# Side-chain choices in a minibinder against a PemK/MazF family toxin

Aromatic and aliphatic side chains lie among polar groups and exposed backbone at this site. A binder has to cover the greasy surfaces while compensating the polar atoms it separates from water. The target is a PemK/MazF family toxin from a type II toxin-antitoxin system, and the binder is a helical protein of 79 residues. All structures and binding outcomes here are computed rather than measured.

Target sequence: MPMRWRPTLLRERKMYKAGDIYLTKFHPSYGDELKKFRPCVVLFDQIDSRFVTIVPLTSQAKIHYPTAEFILKPTSTNNLEKSSLLLCWYLQSFDKKRLQKKLGELDKSDLLKLRSSLKQLLI

Starting binder: MVEELRRDFEKAKAKKDPFKKNVAIGITLQNALLLSYKLEQAEDTPEVRKALKEAKALAKEVAKYLFAFQKEQMRKNNQ

Predicted starting complex, target first:
Amino acid sequence: MPMRWRPTLLRERKMYKAGDIYLTKFHPSYGDELKKFRPCVVLFDQIDSRFVTIVPLTSQAKIHYPTAEFILKPTSTNNLEKSSLLLCWYLQSFDKKRLQKKLGELDKSDLLKLRSSLKQLLI
Amino acid sequence: MVEELRRDFEKAKAKKDPFKKNVAIGITLQNALLLSYKLEQAEDTPEVRKALKEAKALAKEVAKYLFAFQKEQMRKNNQ
């Protein structure tokens, strides 16, 4: 047989695009600053796997590290309710089940900033 | 293979810049999870079963380290 579908692949067909913003369920022990449910930006979807790589948003507006954090202002595209801090350095690989509701998408300029920040952090 | 990912994990842990360290560990976790997924799809042999067990154990170890590291970084940011 030239190709064979696995049952796991059928259950994990949902694709996530880089820049998508999802309300995401965090484990309760992630600390006081990161609530149980928090917006996250998708970086990379391992298409045929259970996992997706994300970075979170926080409602804190204080930038501690300008090369690794920046402010997202609400737009009609990202559907944020208020200005949020994107933690470009806070990579996590989460089970896709943790991604609950799509809130919106980063516009292209913000996605480029995120990727530029990650490129700088990978040096 | 799993040994290469373990070397990547050790290199990532040795980074001095905490933000570069976090990113490198996060990439290592991503790669360990991908390897585990690919091994689950491979032909079922004793060698594959051993490698899969090792890859899953490494991914769990990296995730645990990353979680603890991130919790501490967020605590420092709020002081």

Each mutant is made from the best design so far, the incumbent, and compared with it. Target residues are always labelled as such, and all others belong to the binder.

## Lysine 15 to tyrosine and asparagine 22 to phenylalanine

With Tyr15 and Phe22, predicted affinity decreases sharply. In the starting design, Lys15 grazes target Ile123 from a loop, while Asn22 on helix 2 rests against target Trp89 and hydrogen-bonds to its backbone. Phenylalanine cannot make that side-chain bond, but the mutant has no reliable pose, and neither mutation can be blamed alone.

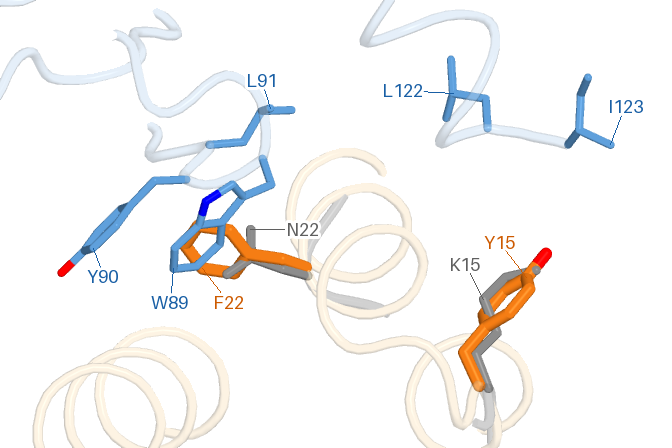
Asparagine 22 to phenylalanine and lysine 15 to tyrosine, overlaid on the incumbent's pose, with old side chains gray, new ones orange, and target residues, including Trp89 and Ile123, blue. Here and below, any dashes link polar atoms that lie close in one sampled model; a bond that most other predictions lack is treated as absent in the text.

## Phenylalanine 19 to asparagine

Asn19 gives a much lower predicted affinity. Phe19, early in helix 2, lies against target Tyr65 and Trp89. The mutant cannot be placed with confidence, but a polar amide is probably a poor partner for these rings.

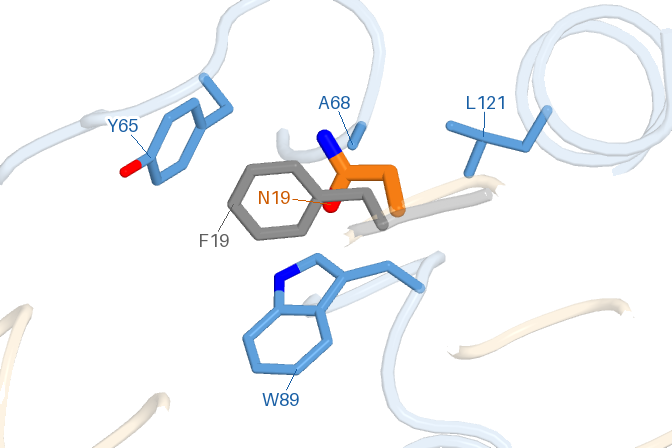
Phenylalanine 19 to asparagine, overlaid on the incumbent's pose beside target Tyr65 and Trp89.

## Aspartate 17 to asparagine and lysine 20 to arginine

Predicted affinity is lower with Asn17 and Arg20. The loop residue Asp17 has no stable contact, whereas Lys20 touches target Leu121 and bonds to the backbone of target Ile123. The mutant's pose is uncertain, leaving the cause unresolved.

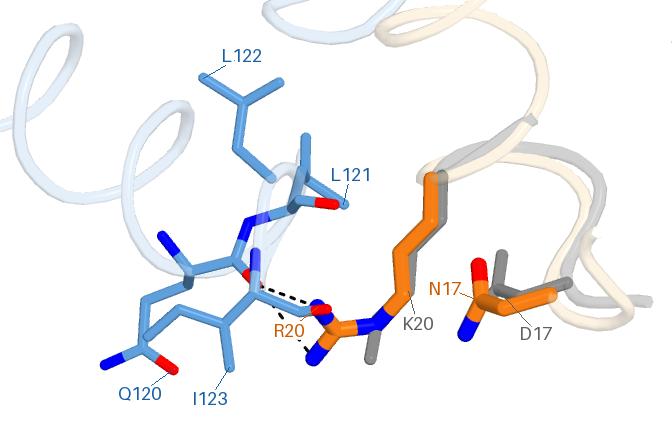
Lysine 20 to arginine and aspartate 17 to asparagine, with target Leu121 and Ile123.

## Phenylalanine 19 to proline

Pro19 increases predicted affinity greatly, and this mutant becomes the incumbent. Proline keeps the contacts with target Tyr65 and Trp89 and adds target Ala68 and Leu121. On helix 3, Gln73 and Asn77 gain hydrogen bonds to target Tyr65, and Asn77 meets target His64. Proline is often tolerated in a helix's first turn, and its compact nonpolar ring may let the binder settle closer.

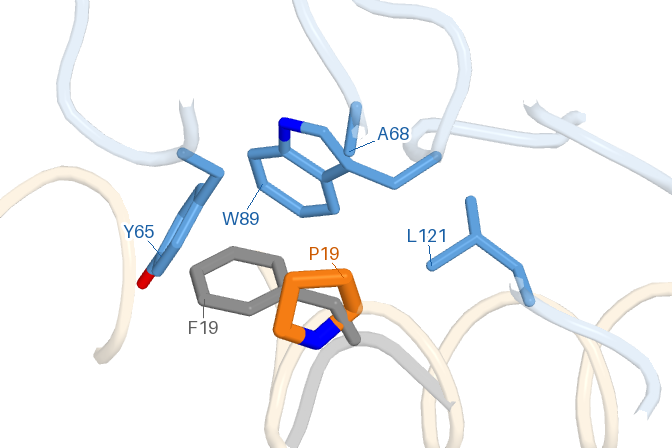
Phenylalanine 19 to proline among target Tyr65, Ala68, Trp89 and Leu121.

## Proline 18 to valine and asparagine 22 to phenylalanine

For Val18 with Phe22, predicted affinity is far lower. Val18 makes fuller contact with target Tyr65, and Phe22 lies against target Trp89 and Tyr90. However, position 22 loses its bond to the target backbone, as does Gln70, and Leu29 and Met74 lose contacts too. The bulky ring may displace the binder, although valine could contribute.

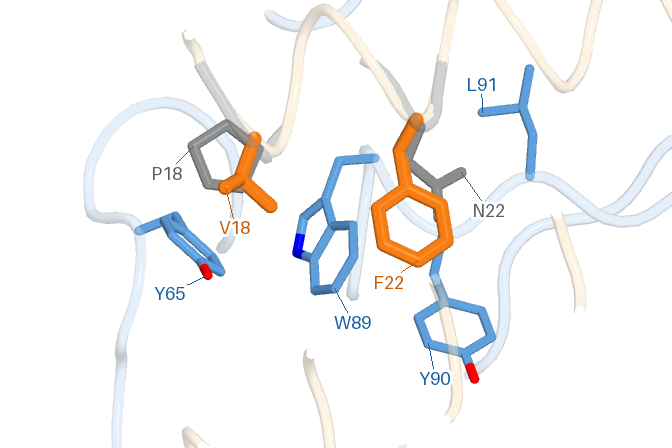
Asparagine 22 to phenylalanine and proline 18 to valine, near target Tyr65, Trp89 and Tyr90.

## Glutamine 30 to leucine

Leu30 decreases predicted affinity. Gln30, on helix 2, touches target Phe44 and Gln46 and hydrogen-bonds to target Thr53. Leucine retains only target Phe44, while Leu29 leaves target Ser93 and Gln70 loses its bond to target Gln92. The shorter, nonpolar side chain apparently offers too little in exchange.

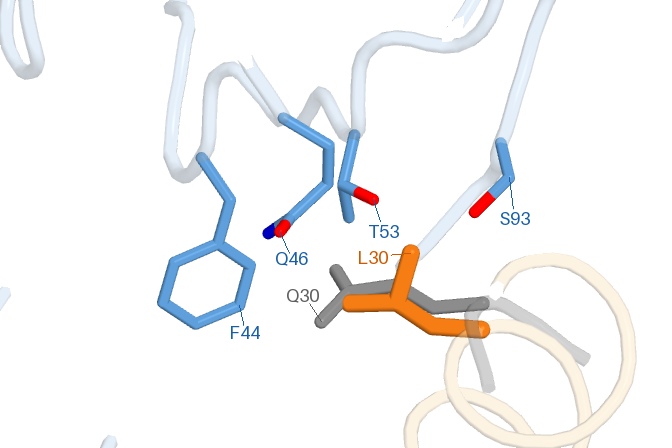
Glutamine 30 to leucine beside target Phe44, Gln46 and Thr53.

## Asparagine 22 to glycine and leucine 66 to isoleucine

Gly22 and Ile66 leave predicted affinity about the same, so the incumbent stays. Glycine gives up the bond to target Trp89, and position 66 still only brushes target Leu91 and Gln92. New packing by Pro18 and Val23 may offset the losses, which include helix 3's bonds to target Tyr65.

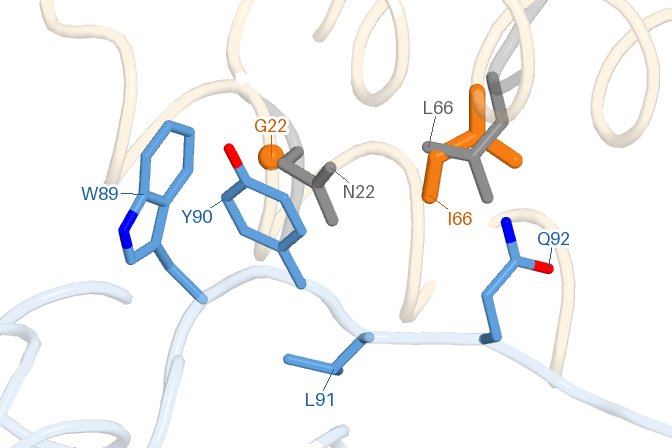
Asparagine 22 to glycine and leucine 66 to isoleucine, along target Trp89 to Gln92.

## Asparagine 22 to serine and leucine 34 to threonine

Predicted affinity increases with Ser22 and Thr34, and both are carried forward. Serine keeps the packing and backbone bond at target Trp89, while Thr34 turns a glancing contact with target Gln46 into a hydrogen bond. Gln70 and Gln73 now also reach target Trp89, perhaps because serine leaves more room, though Asn77 loses its bond to target Tyr65. This pair alone cannot show which mutation matters.

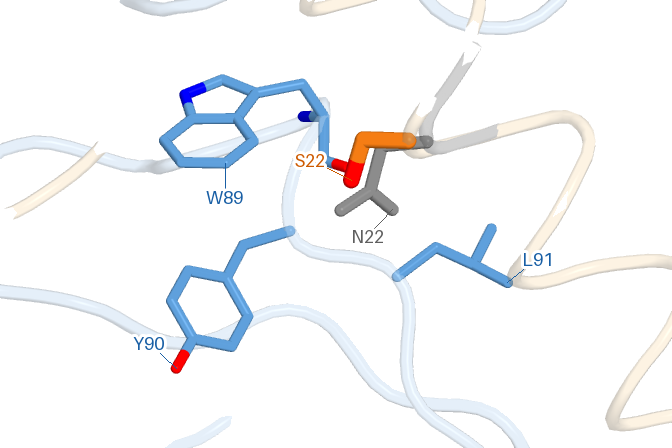
Asparagine 22 to serine beside target Trp89, Tyr90 and Leu91.

## Lysine 15 to glutamate and glutamine 41 to aspartate

With Glu15 and Asp41, predicted affinity is essentially unchanged, and neither is kept. These positions lack steady target contacts before and after, which probably explains why the added negative charge matters little.

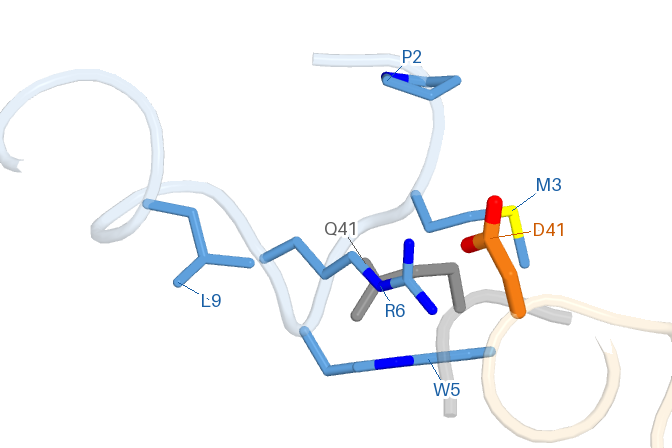
Glutamine 41 to aspartate, with target Trp5, Arg6 and Leu9.

## Alanine 63 to glycine and phenylalanine 67 to asparagine

Gly63 and Asn67 together give a higher predicted affinity and join the incumbent. Both sit on helix 3, where position 63 makes no lasting target contact. Position 67 trades packing against target Tyr30 for a hydrogen bond to target Gln92. That exchange is a plausible source of the gain, but an indirect effect of glycine cannot be excluded.

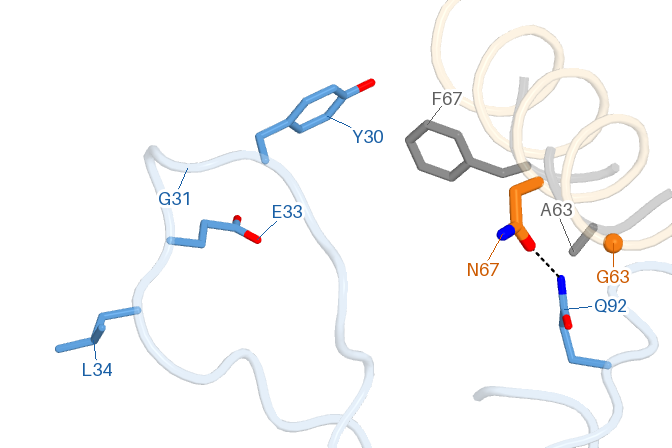
Phenylalanine 67 to asparagine and alanine 63 to glycine, with target Tyr30 and Gln92.

## Leucine 33 to glutamate

Predicted affinity decreases with Glu33. Like leucine, this helix 2 side chain rests on target Phe51, and it adds hydrogen bonds to target Tyr30 and Ser93. Stripping water from a carboxylate beside an aromatic ring may cost more than those bonds return.

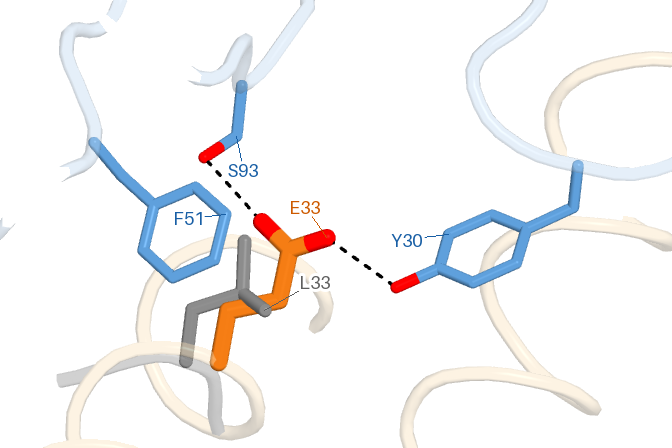
Leucine 33 to glutamate among target Tyr30, Phe51 and Ser93.

## Glutamine 30 to leucine and glutamine 70 to arginine

The mutant carrying Leu30 and Arg70 has a lower predicted affinity. Leu30 swaps the bond to target Thr53 for contact with target Phe44. Arg70 keeps glutamine's bond to the backbone of target Leu91 and adds one at target Trp89, but positions 67 and 70 both stop bonding to target Gln92. Since Leu30 is unfavorable alone, arginine's share is unclear.

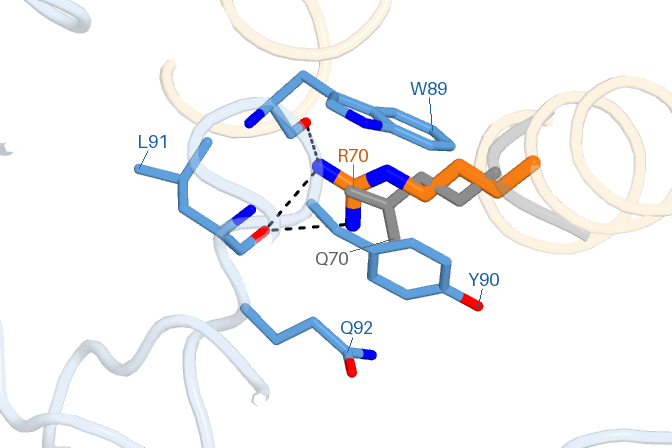
Glutamine 70 to arginine along target Trp89 to Gln92.

## Proline 19 to leucine and isoleucine 27 to valine

Predicted affinity holds level with Leu19 and Val27, and the incumbent remains. Leucine covers proline's partners except target Ala68, suggesting that another aliphatic side chain can serve here. Position 27 still only skims the target. Elsewhere, Gln30 loses its bond to target Thr53, while Lys71 gains a salt bridge to target Asp32.

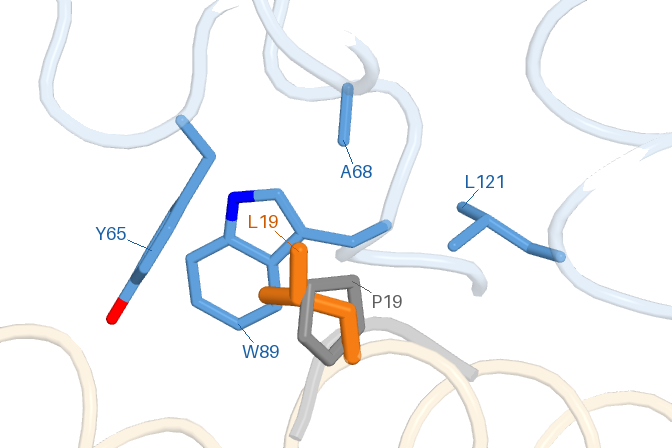
Proline 19 to leucine among target Tyr65, Ala68, Trp89 and Leu121.

## Serine 22 to asparagine and glutamine 41 to aspartate

Combining Asn22 with Asp41 decreases predicted affinity. Asparagine still bonds to the backbone of target Trp89, and Asp41 gains a salt bridge to target Arg4. Yet Asn67 and Gln70 lose their bonds to target Gln92, and Gln70 leaves target Trp89. The larger residue at 22 may disturb how helix 3 sits.

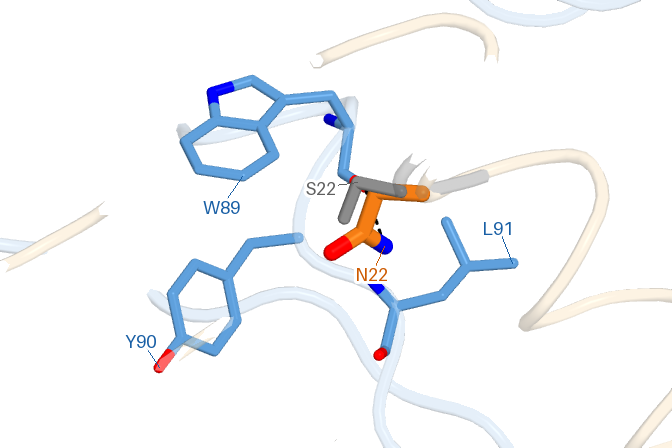
Serine 22 to asparagine beside target Trp89, Tyr90 and Leu91.

## Leucine 29 to tyrosine and glutamine 30 to phenylalanine

Tyr29 and Phe30 make little difference to predicted affinity and are not retained. Tyrosine preserves leucine's contact with target Ser93. Phe30 gives up the bond to target Thr53 and lies against target Phe44. An aromatic ring may repay that loss better than leucine does, or Tyr29 may compensate.

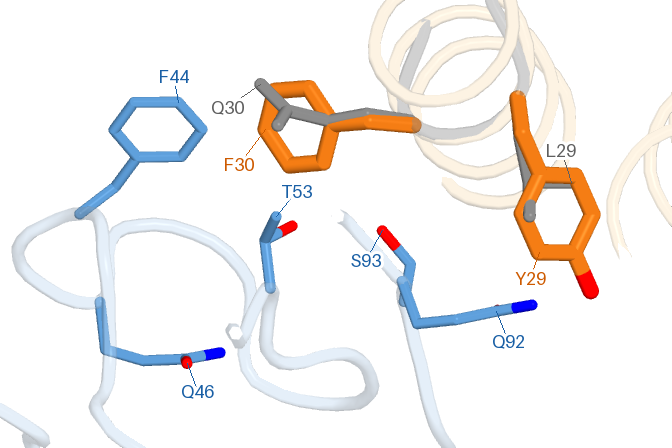
Glutamine 30 to phenylalanine and leucine 29 to tyrosine, near target Phe44, Thr53 and Ser93.

## Threonine 34 to leucine

Restoring Leu34 leaves predicted affinity about where it is, so Thr34 stays. Either residue only grazes target Gln46 in this background. This suggests that Ser22 supplies most of the earlier gain it shares with Thr34.

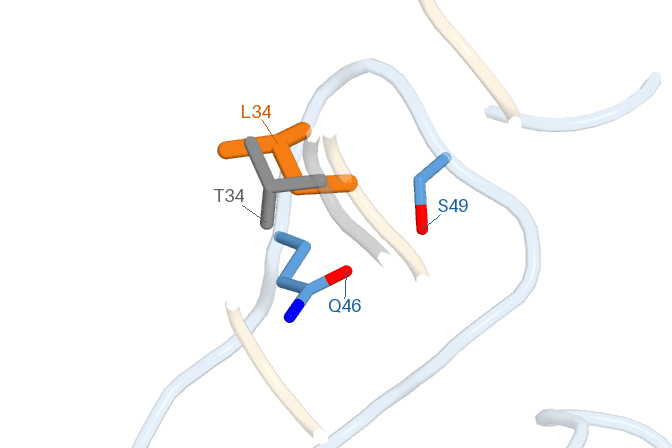
Threonine 34 to leucine near target Gln46 and Ser49.

## Glutamine 73 to arginine

With Arg73, predicted affinity shows no clear change, and glutamine is kept. Both side chains hydrogen-bond to target Tyr65 and lean on target Trp89. A long side chain with a polar tip seems sufficient, charged or not.

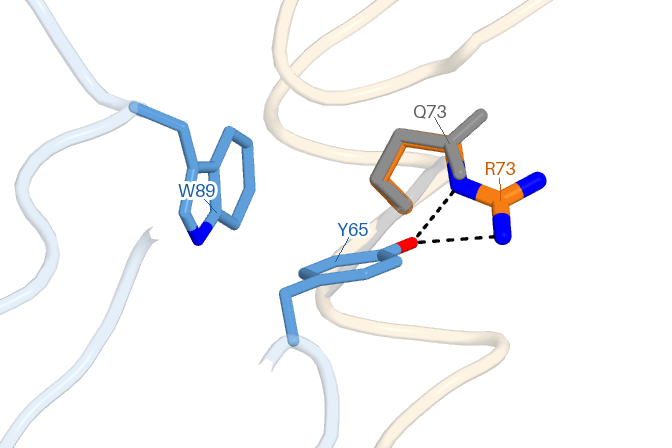
Glutamine 73 to arginine beside target Tyr65 and Trp89.

## Serine 22 to valine and asparagine 77 to tyrosine

Predicted affinity is much lower with Val22 and Tyr77. Valine lacks the hydroxyl that serine offers the backbone of target Trp89. Tyrosine adds bulk where Asn77 fits against target His64 and Tyr65. Either could be harmful, and no dependable pose is available to explain the result.

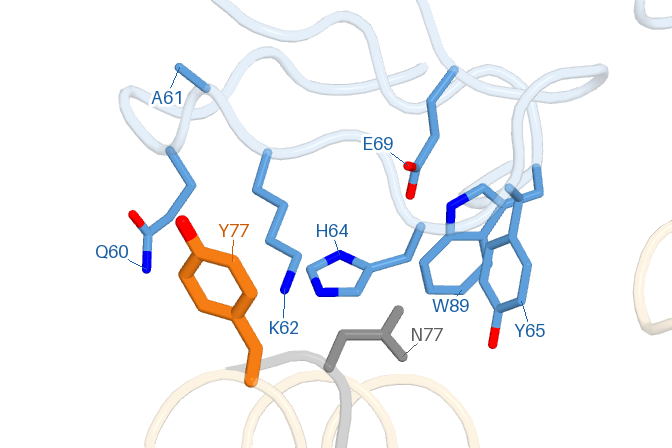
Asparagine 77 to tyrosine, overlaid on the incumbent's pose near target His64 and Tyr65.

## Glutamine 41 to aspartate

Asp41 alone leaves predicted affinity effectively unchanged and is not adopted. Neither side chain holds a target contact from this part of helix 2. That points to Asn22 as the likelier cause of the decrease when the two are combined.

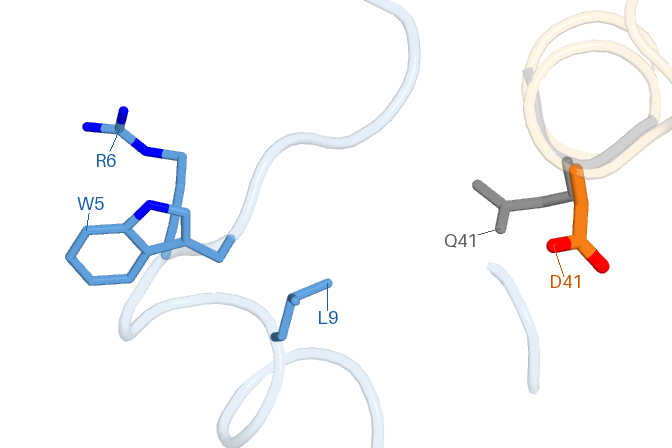
Glutamine 41 to aspartate, shown with target Trp5, Arg6 and Leu9.

## What this target wants from a binder

The best design carries Pro19, Ser22, Thr34, Gly63 and Asn67. Its interface is modelled confidently, and its predicted affinity is far higher than that of the start.

Final binder: MVEELRRDFEKAKAKKDPPKKSVAIGITLQNALTLSYKLEQAEDTPEVRKALKEAKALAKEVGKYLNAFQKEQMRKNNQ

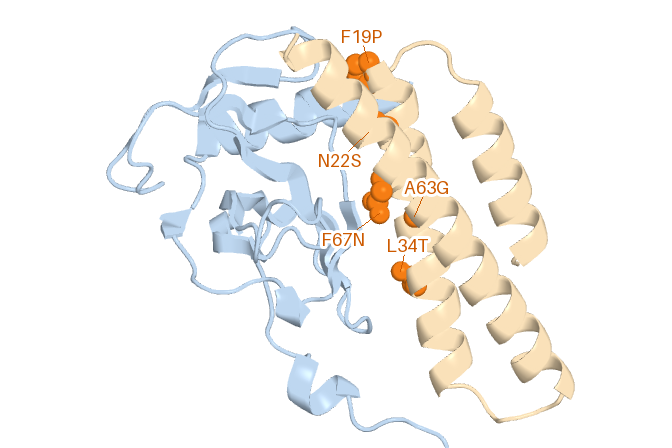
The final complex, with the target pale blue, the binder pale orange, and side chains that differ from the start as orange spheres.

The predictions favor a close fit around target Trp89 and its neighbors. On helix 2, position 19 does best with a compact nonpolar residue, proline or apparently leucine, while Val23 covers target Trp89, Leu118, Leu121 and Leu122. Position 22 favors serine, which is small and can bond to the target backbone. Further along, glutamine suits position 30, with phenylalanine tolerated alongside Tyr29, and Leu33 suits target Phe51.

On helix 3, the favored design presents amides, with Asn67 and Gln70 facing target Gln92, and Gln73 and Asn77 facing the target loop around Tyr65. Arginine also serves at 73, and Met74 adds nonpolar contact with target Leu87, Trp89 and Tyr90.

The predictions argue against asparagine at 19, leucine at 30, glutamate at 33 and, from paired mutations only, phenylalanine or valine at 22. An added hydrogen bond or salt bridge does not by itself raise predicted affinity, so each should be weighed against the water it displaces and the contacts lost elsewhere.